# Designing a minibinder against a ketosteroid isomerase-related protein

Our target is a ketosteroid isomerase-related protein from Actinomycetes. The site spans helices, strands and loops, mixing hydrophobic side chains with charged ones.

Here is the target: MIRTSAATVHTYLTIVGTPGSDEDDLRGVLAPDVVYIEHPSPMSPHGRTHGREEMVAGFLAGKDLLKDQHVEVLQLVVDGDRVAAQSTWTGVVVHDVGALRAGTRLTAHMAGFFTVRDGLVTRHETYDCYEPFPLAPPRAS

And here is our 64-residue starting binder: MFSALIFYYFLLKDFFEKNKDKLSSKSEEELDEIAEELYEEFVKKYGIDMREDFKIAWEIVKNQ

Computed backbone of the complex, before any changes:
């Protein structure tokens, strides 16, 4: 039995925080022709669009750069193959990256819009609202 | 959701701040060469191989 659109989106959103998850878990919920659309934000002022392989590469990079990642799905609104999700993401930086120090917890509040087909995500359109990053203080002098 | 773009942004912001005077005299071709060298360094040092995210971050920081 093919999973519901809600179950597909919930699994997709939470994979990054699932202990032991890998790229096969992610590929298992993505259509080959999936489109990821990120709307503009201060860190990506023109937004961007990715296909499946770029999404997988981003997932793998995240595992190298962050620990203790977690996504909490706050609610899903479902109409057939269309899903809207309200969620939060957190992760802990593992490397010193300029003013962004190792051990810093990052938080994003996300609104996502999805299309699901045959238990696979075919479209993920997102509005990611990052909380201000806790940065190392500037030099006093 | 997480994006390597965030990490590239902060790495490159630090690089440009430390090298601002030297970089201001570089041609676009010289900047492209520097960008490629940095990208390869970041792959080796951090294991991050997200070329498109690097390109976006480079253009953002370069034009600041």
């Amino acid at each position: 039995m093919i999973r519901t659109s809600a179950a597909t989106v919930h699994t997709y959103l939470t994979i990054v925080g699932t202990p032991g998850s890998d790229e096969d878990d992610l590929r298992g919920v993505l259509a080959p022709d999936v489109v990821y659309i990120e709307h503009p934000s201060p860190m990506s002022p023109h937004g961007r669009t990715h296909g499946r392989e770029e999404m997988v590469a981003g997932f793998l990079a995240g595992k190298d750069l962050l620990k203790d990642q977690h996504v909490e799905v706050l609610q899903l609104v479902v109409d057939g193959d269309r899903v809207a999700a309200q969620s939060t993401w957190t992760g802990v930086v593992v490397h010193d990256v300029g003013a962004l120090r190792a051990g810093t917890r990052l938080t994003a509040h996300m609104a996502g819009f999805f299309t699901v087909r045959d238990g696979l995500v075919t479209r993920h359109e997102t509005y990611d609202c990052y909380e201000p990053f806790p940065l190392a203080p500037p030099r006093a002098s | 959701m997480f994006s390597a773009l965030i990490f590239y942004y902060f790495l490159l912001k630090d690089f440009f701040e430390k090298n601002k005077d030297k970089l201001s005299s570089k041609s676009e071709e010289e900047l492209d060469e520097i960008a490629e060298e940095l990208y390869e360094e970041f792959v080796k040092k951090y294991g991050i191989d997200m070329r498109e995210d690097f390109k976006i971050a480079w253009e953002i920081v370069k034009n600041q």

The structures are computer models, and every effect on binding is predicted from them rather than measured. Each variant is built on the best design so far, the incumbent, and compared with it.

## I56S

Introduced into the starting binder, I56S produces a predicted gain in binding. In helix 3, isoleucine rests against target R48, while serine has no lasting contact. Elsewhere, binder M1 and F2 pick up target W89 and L106, respectively, so the benefit may be indirect. We keep S56.

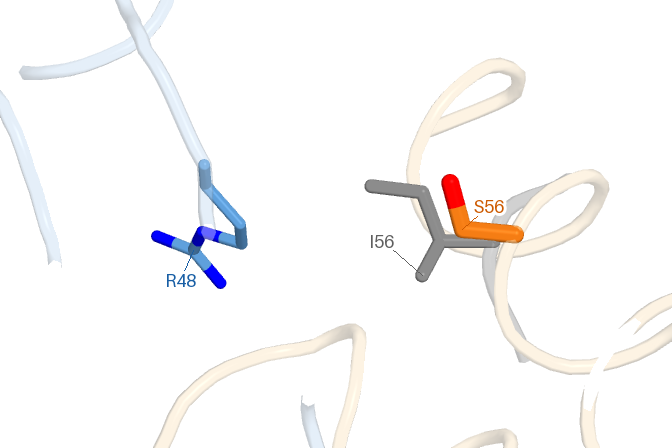
I56S beside target R48, with the old side chain gray, the new one orange and the target blue. The close-ups each come from a single predicted structure, whose polar contacts are dashed; the discussion ignores those that don't recur across predictions.

## F2I, L5H and F7G

Per the model, binding after F2I, L5H and F7G moves sharply downward. Binder F2 and F7 cover a hydrophobic patch around target L65, and binder L5 meets target S44 and R48. The variant cannot be placed reliably. Losing two rings may matter, but we cannot separate the mutations.

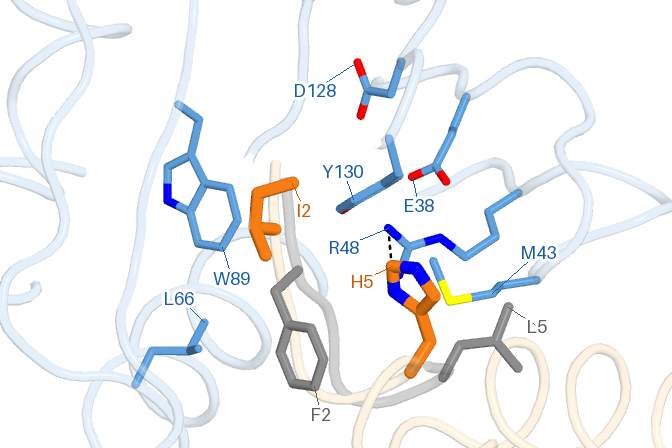
F2I and L5H with target E38, M43, R48, L66, W89, D128 and Y130.

## I60E

I60E makes predicted binding weaker. This helix 3 isoleucine lies against target P45; glutamate finds no stable partner, and the binder shifts. A charge probably suits the nonpolar proline ring poorly.

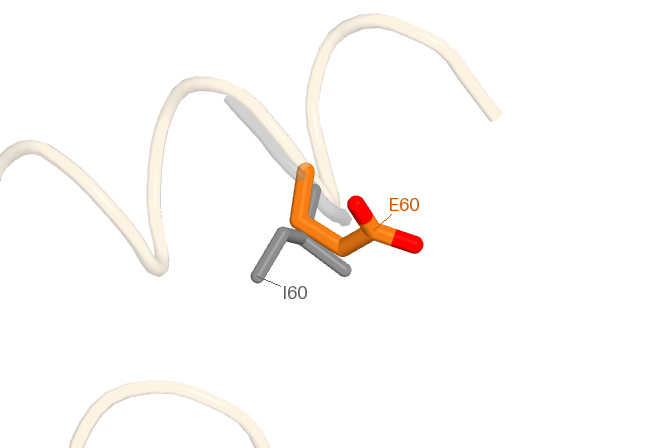
I60E, with the old binder overlaid on the new pose.

## F2H, I6V and F7W

Together, F2H, I6V and F7W produce a large predicted loss. Binder I6 normally touches target M43, Y130 and F133. Here it shrinks while position 2 turns polar and position 7 grows. Any of these might spoil the fit, and no trustworthy structure emerges to say which.

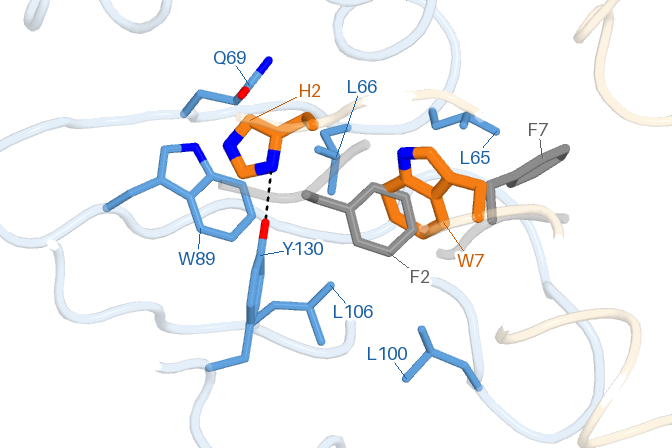
F2H and F7W among target L65, L66, W89, L106 and Y130.

## F7I

Modelled binding after F7I moves downward. Isoleucine keeps this helix 1 position against target L65 and V97, but binder F2 loses target L106 and a backbone hydrogen bond to Y130. Hydrophobicity alone seems insufficient; shape may count too.

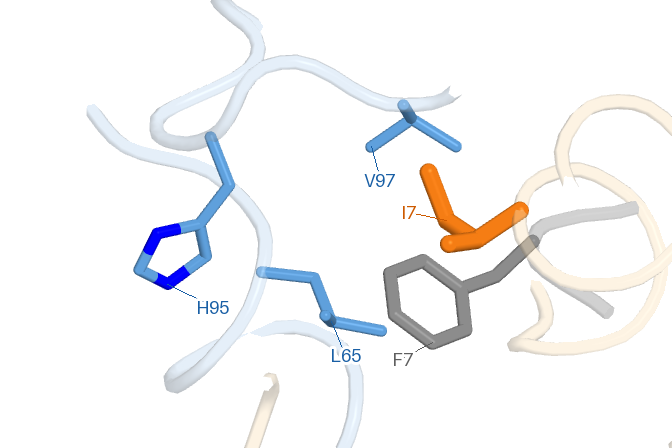
F7I near target L65, H95 and V97.

## F7W, M50W and D53E

F7W, M50W and D53E make predicted binding much weaker. Binder F7, M50 and D53 engage target L65, A57 and R48, respectively, the last through a salt bridge. All three grow, so crowding is plausible, though we have no dependable pose to check.

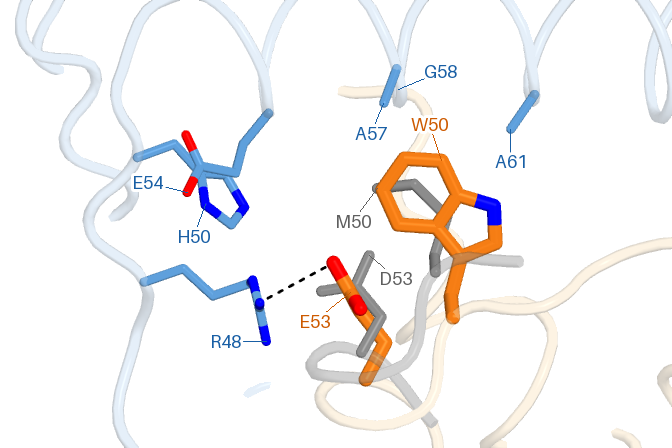
M50W and D53E near target R48, H50, E54 and A57.

## F7Q

Introduced into the incumbent, F7Q produces a large predicted loss. The model cannot settle on a placement. Presumably a polar amide is a poor substitute for the ring covering target L65 and V97.

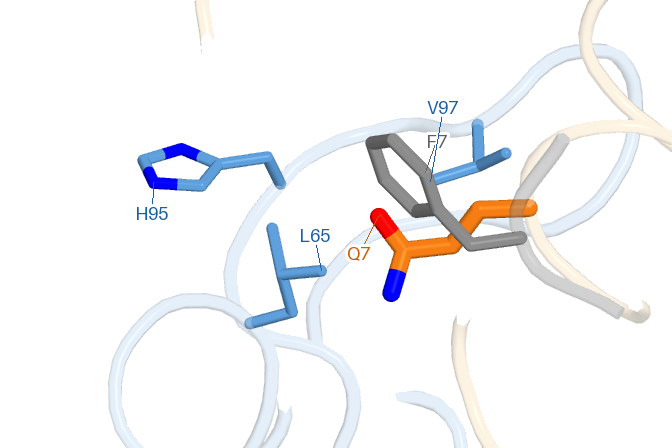
F7Q near target L65, H95 and V97.

## S3E, Y9A and I48V

Computed binding after S3E, Y9A and I48V falls steeply. Beforehand, binder S3 hydrogen-bonds to target R48, binder Y9 meets target M43, and binder I48 leans on the target helix around L65. Afterward the pose is uncertain, and added charge or reduced packing could be responsible.

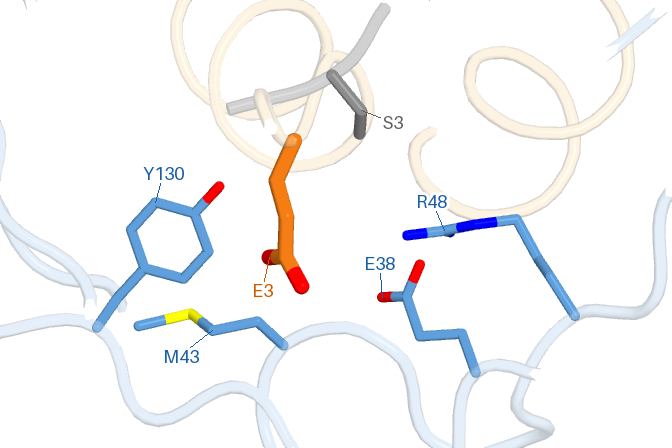
S3E with target E38, M43, R48 and Y130.

## L5H

L5H makes predicted binding stronger. In helix 1, histidine preserves leucine's contacts with target S44 and R48 and adds a hydrogen bond to the target's M43 backbone. A polar ring apparently suits this loop, which points suspicion for the earlier triple's loss toward F2I and F7G. We carry H5 forward.

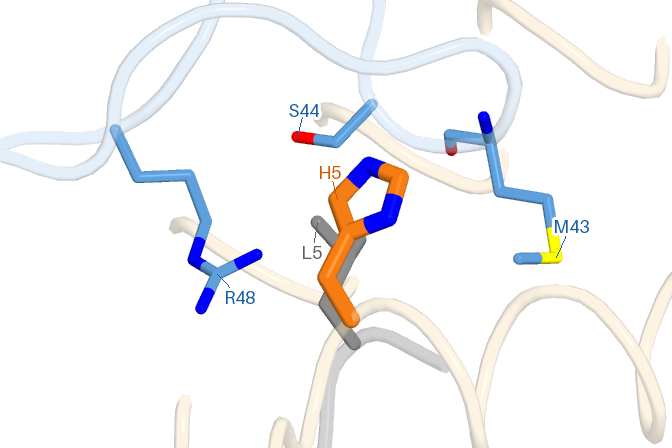
L5H beside target M43, S44 and R48.

## F10I, L11I and D49N

Added to the incumbent, F10I, L11I and D49N produce a predicted gain. Binder position 10 keeps target M43 and F133 while trading L100 and L135 for V97. Binder I11 stays on target V97, and binder N49, at a previously unengaged position, grazes target A57. Binder S3 and H5 also gain hydrogen bonds to target E38 and S44, respectively. We cannot credit any one mutation, and all three stay.

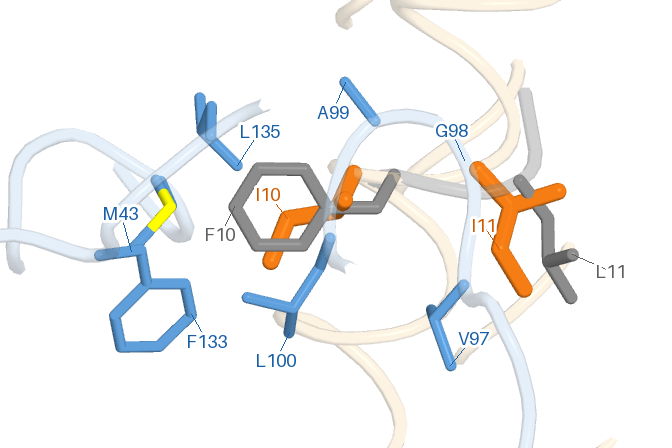
F10I and L11I among target M43, V97, L100, F133 and L135.

## D53L

Per the model, binding after D53L moves far downward. This helix 3 aspartate forms a salt bridge with target R48 and a hydrogen bond with target H50. Leucine's side chain can make neither, which may be why no convincing complex appears.

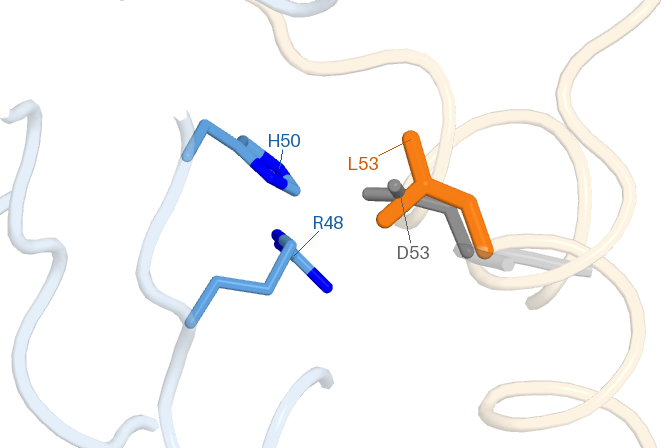
D53L beside target R48 and H50.

## M1R, D14Q and E17V

M1R, D14Q and E17V make predicted binding far weaker. Binder R1 exchanges target W89 for Y36 and loses the backbone hydrogen bond to target D128. Binder Q14 reaches target A99, while position 17 stays unengaged. These contacts reveal no clear culprit.

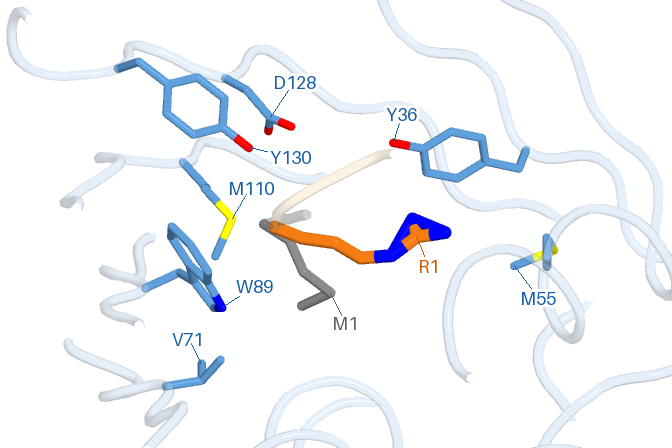
M1R among target Y36, W89, M110, D128 and Y130.

## S3A

In the incumbent, S3A produces a large predicted loss. Removing this loop residue's hydroxyl removes its hydrogen bond to target E38, and binder M1 lets go of target W89, M110 and D128. Although binder H5 picks up E38, the serine seems to help seat the N-terminus.

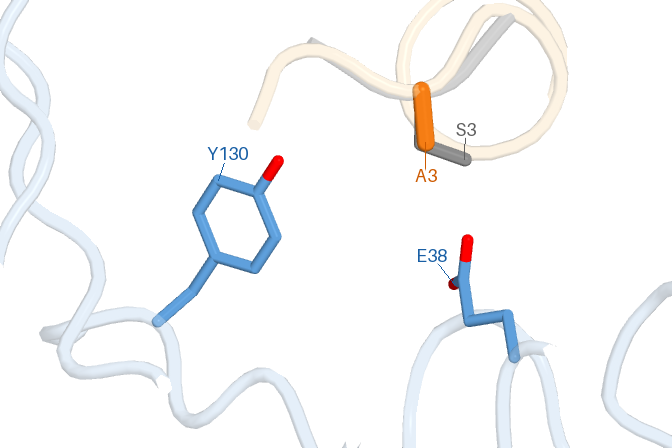
S3A near target E38 and Y130.

## D14Q

Modelled binding after D14Q drops sharply. Glutamine keeps this helix 1 position on target G98 and adds a hydrogen bond to the target's A99 backbone, while binder F7 loses target L66. That hardly explains so large a drop; the lost negative charge might contribute.

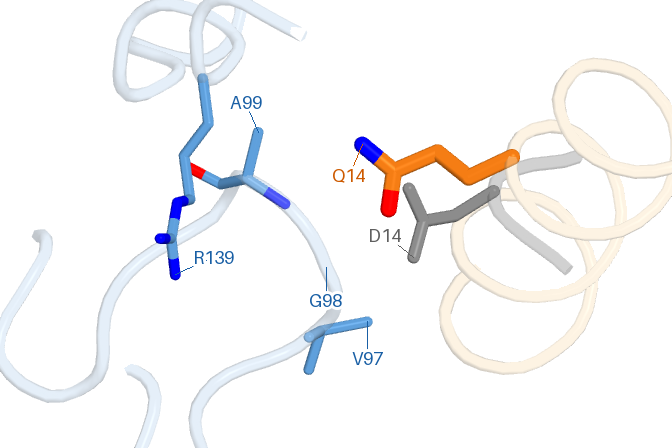
D14Q with target V97, G98, A99 and R139.

## I60A

I60A makes predicted binding much weaker. Isoleucine covers target P45 and H46, whereas alanine meets M43 and P45 in a shifted pose. Binder S3 and H5 lose their hydrogen bonds to target E38 and S44. Taken with I60E, this suggests that hydrophobic bulk here holds the binder in position.

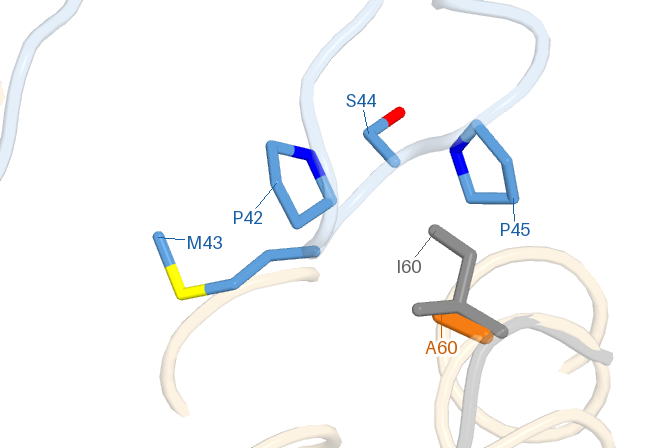
I60A near target P42, M43, S44 and P45, with the old binder overlaid on the new pose.

## M1R

On its own, M1R produces essentially no net change in predicted binding. Like methionine, arginine lies against target W89 and M110, and it adds salt bridges to target E38 and D128. The cost of burying a charge may offset them. We keep M1, and D14Q looks sufficient to explain the loss when the two came together with E17V.

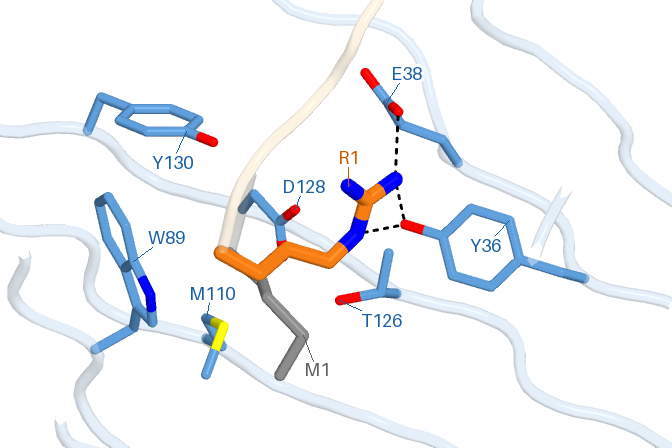
M1R among target Y36, E38, W89, M110 and D128.

## F7P

Computed binding after F7P moves steeply downward. Phenylalanine now touches target L65, L66, V97 and L106; proline retains only V97, and the binder shifts. Lacking a backbone amide hydrogen, proline may also disturb helix 1.

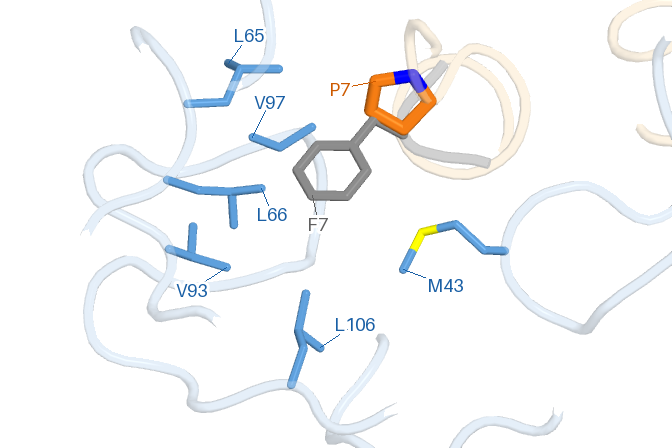
F7P among target L65, L66, V97 and L106.

## L5H, F10I, L11I, D49N and I56S together

Our best design carries these five mutations and is predicted to bind far better than the start, with a confidently modelled interface.

Its sequence is: MFSAHIFYYIILKDFFEKNKDKLSSKSEEELDEIAEELYEEFVKKYGINMREDFKSAWEIVKNQ

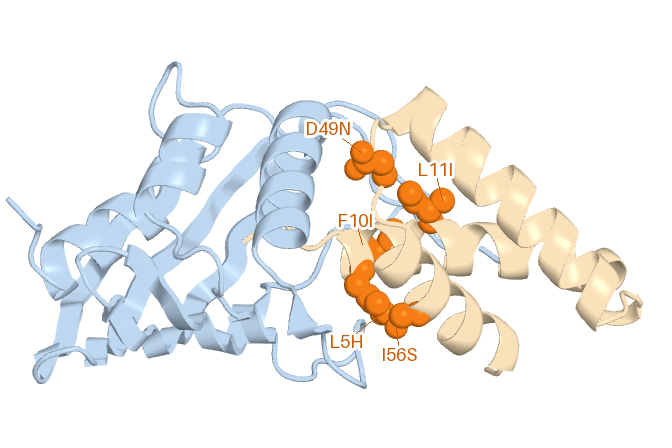
The final complex, with the target pale blue, the binder pale orange and the changed side chains as orange spheres.

So what does this target want? The predictions favor a hydrophobic face on the binder's N-terminal loop and first helix: F2 and F7 against target L65 and L66, and I6 and I10 against target M43 and F133. Phenylalanine beats every alternative tried at position 7, while positions 2, 6 and 10 change only in combinations. Position 1 accepts methionine or arginine.

Around that face, they favor specific polar partners: binder S3 for target E38, binder H5 for the target's M43 backbone and S44, and binder D53 for target R48 and H50. They also prefer aspartate to glutamine at binder position 14, serine to isoleucine at 56, and a bulky hydrophobic side chain at 60, against target P45.

The predictions advise against stripping the polar groups from binder S3 or D53, shrinking or charging I60, and assuming that an extra hydrogen bond or salt bridge must help.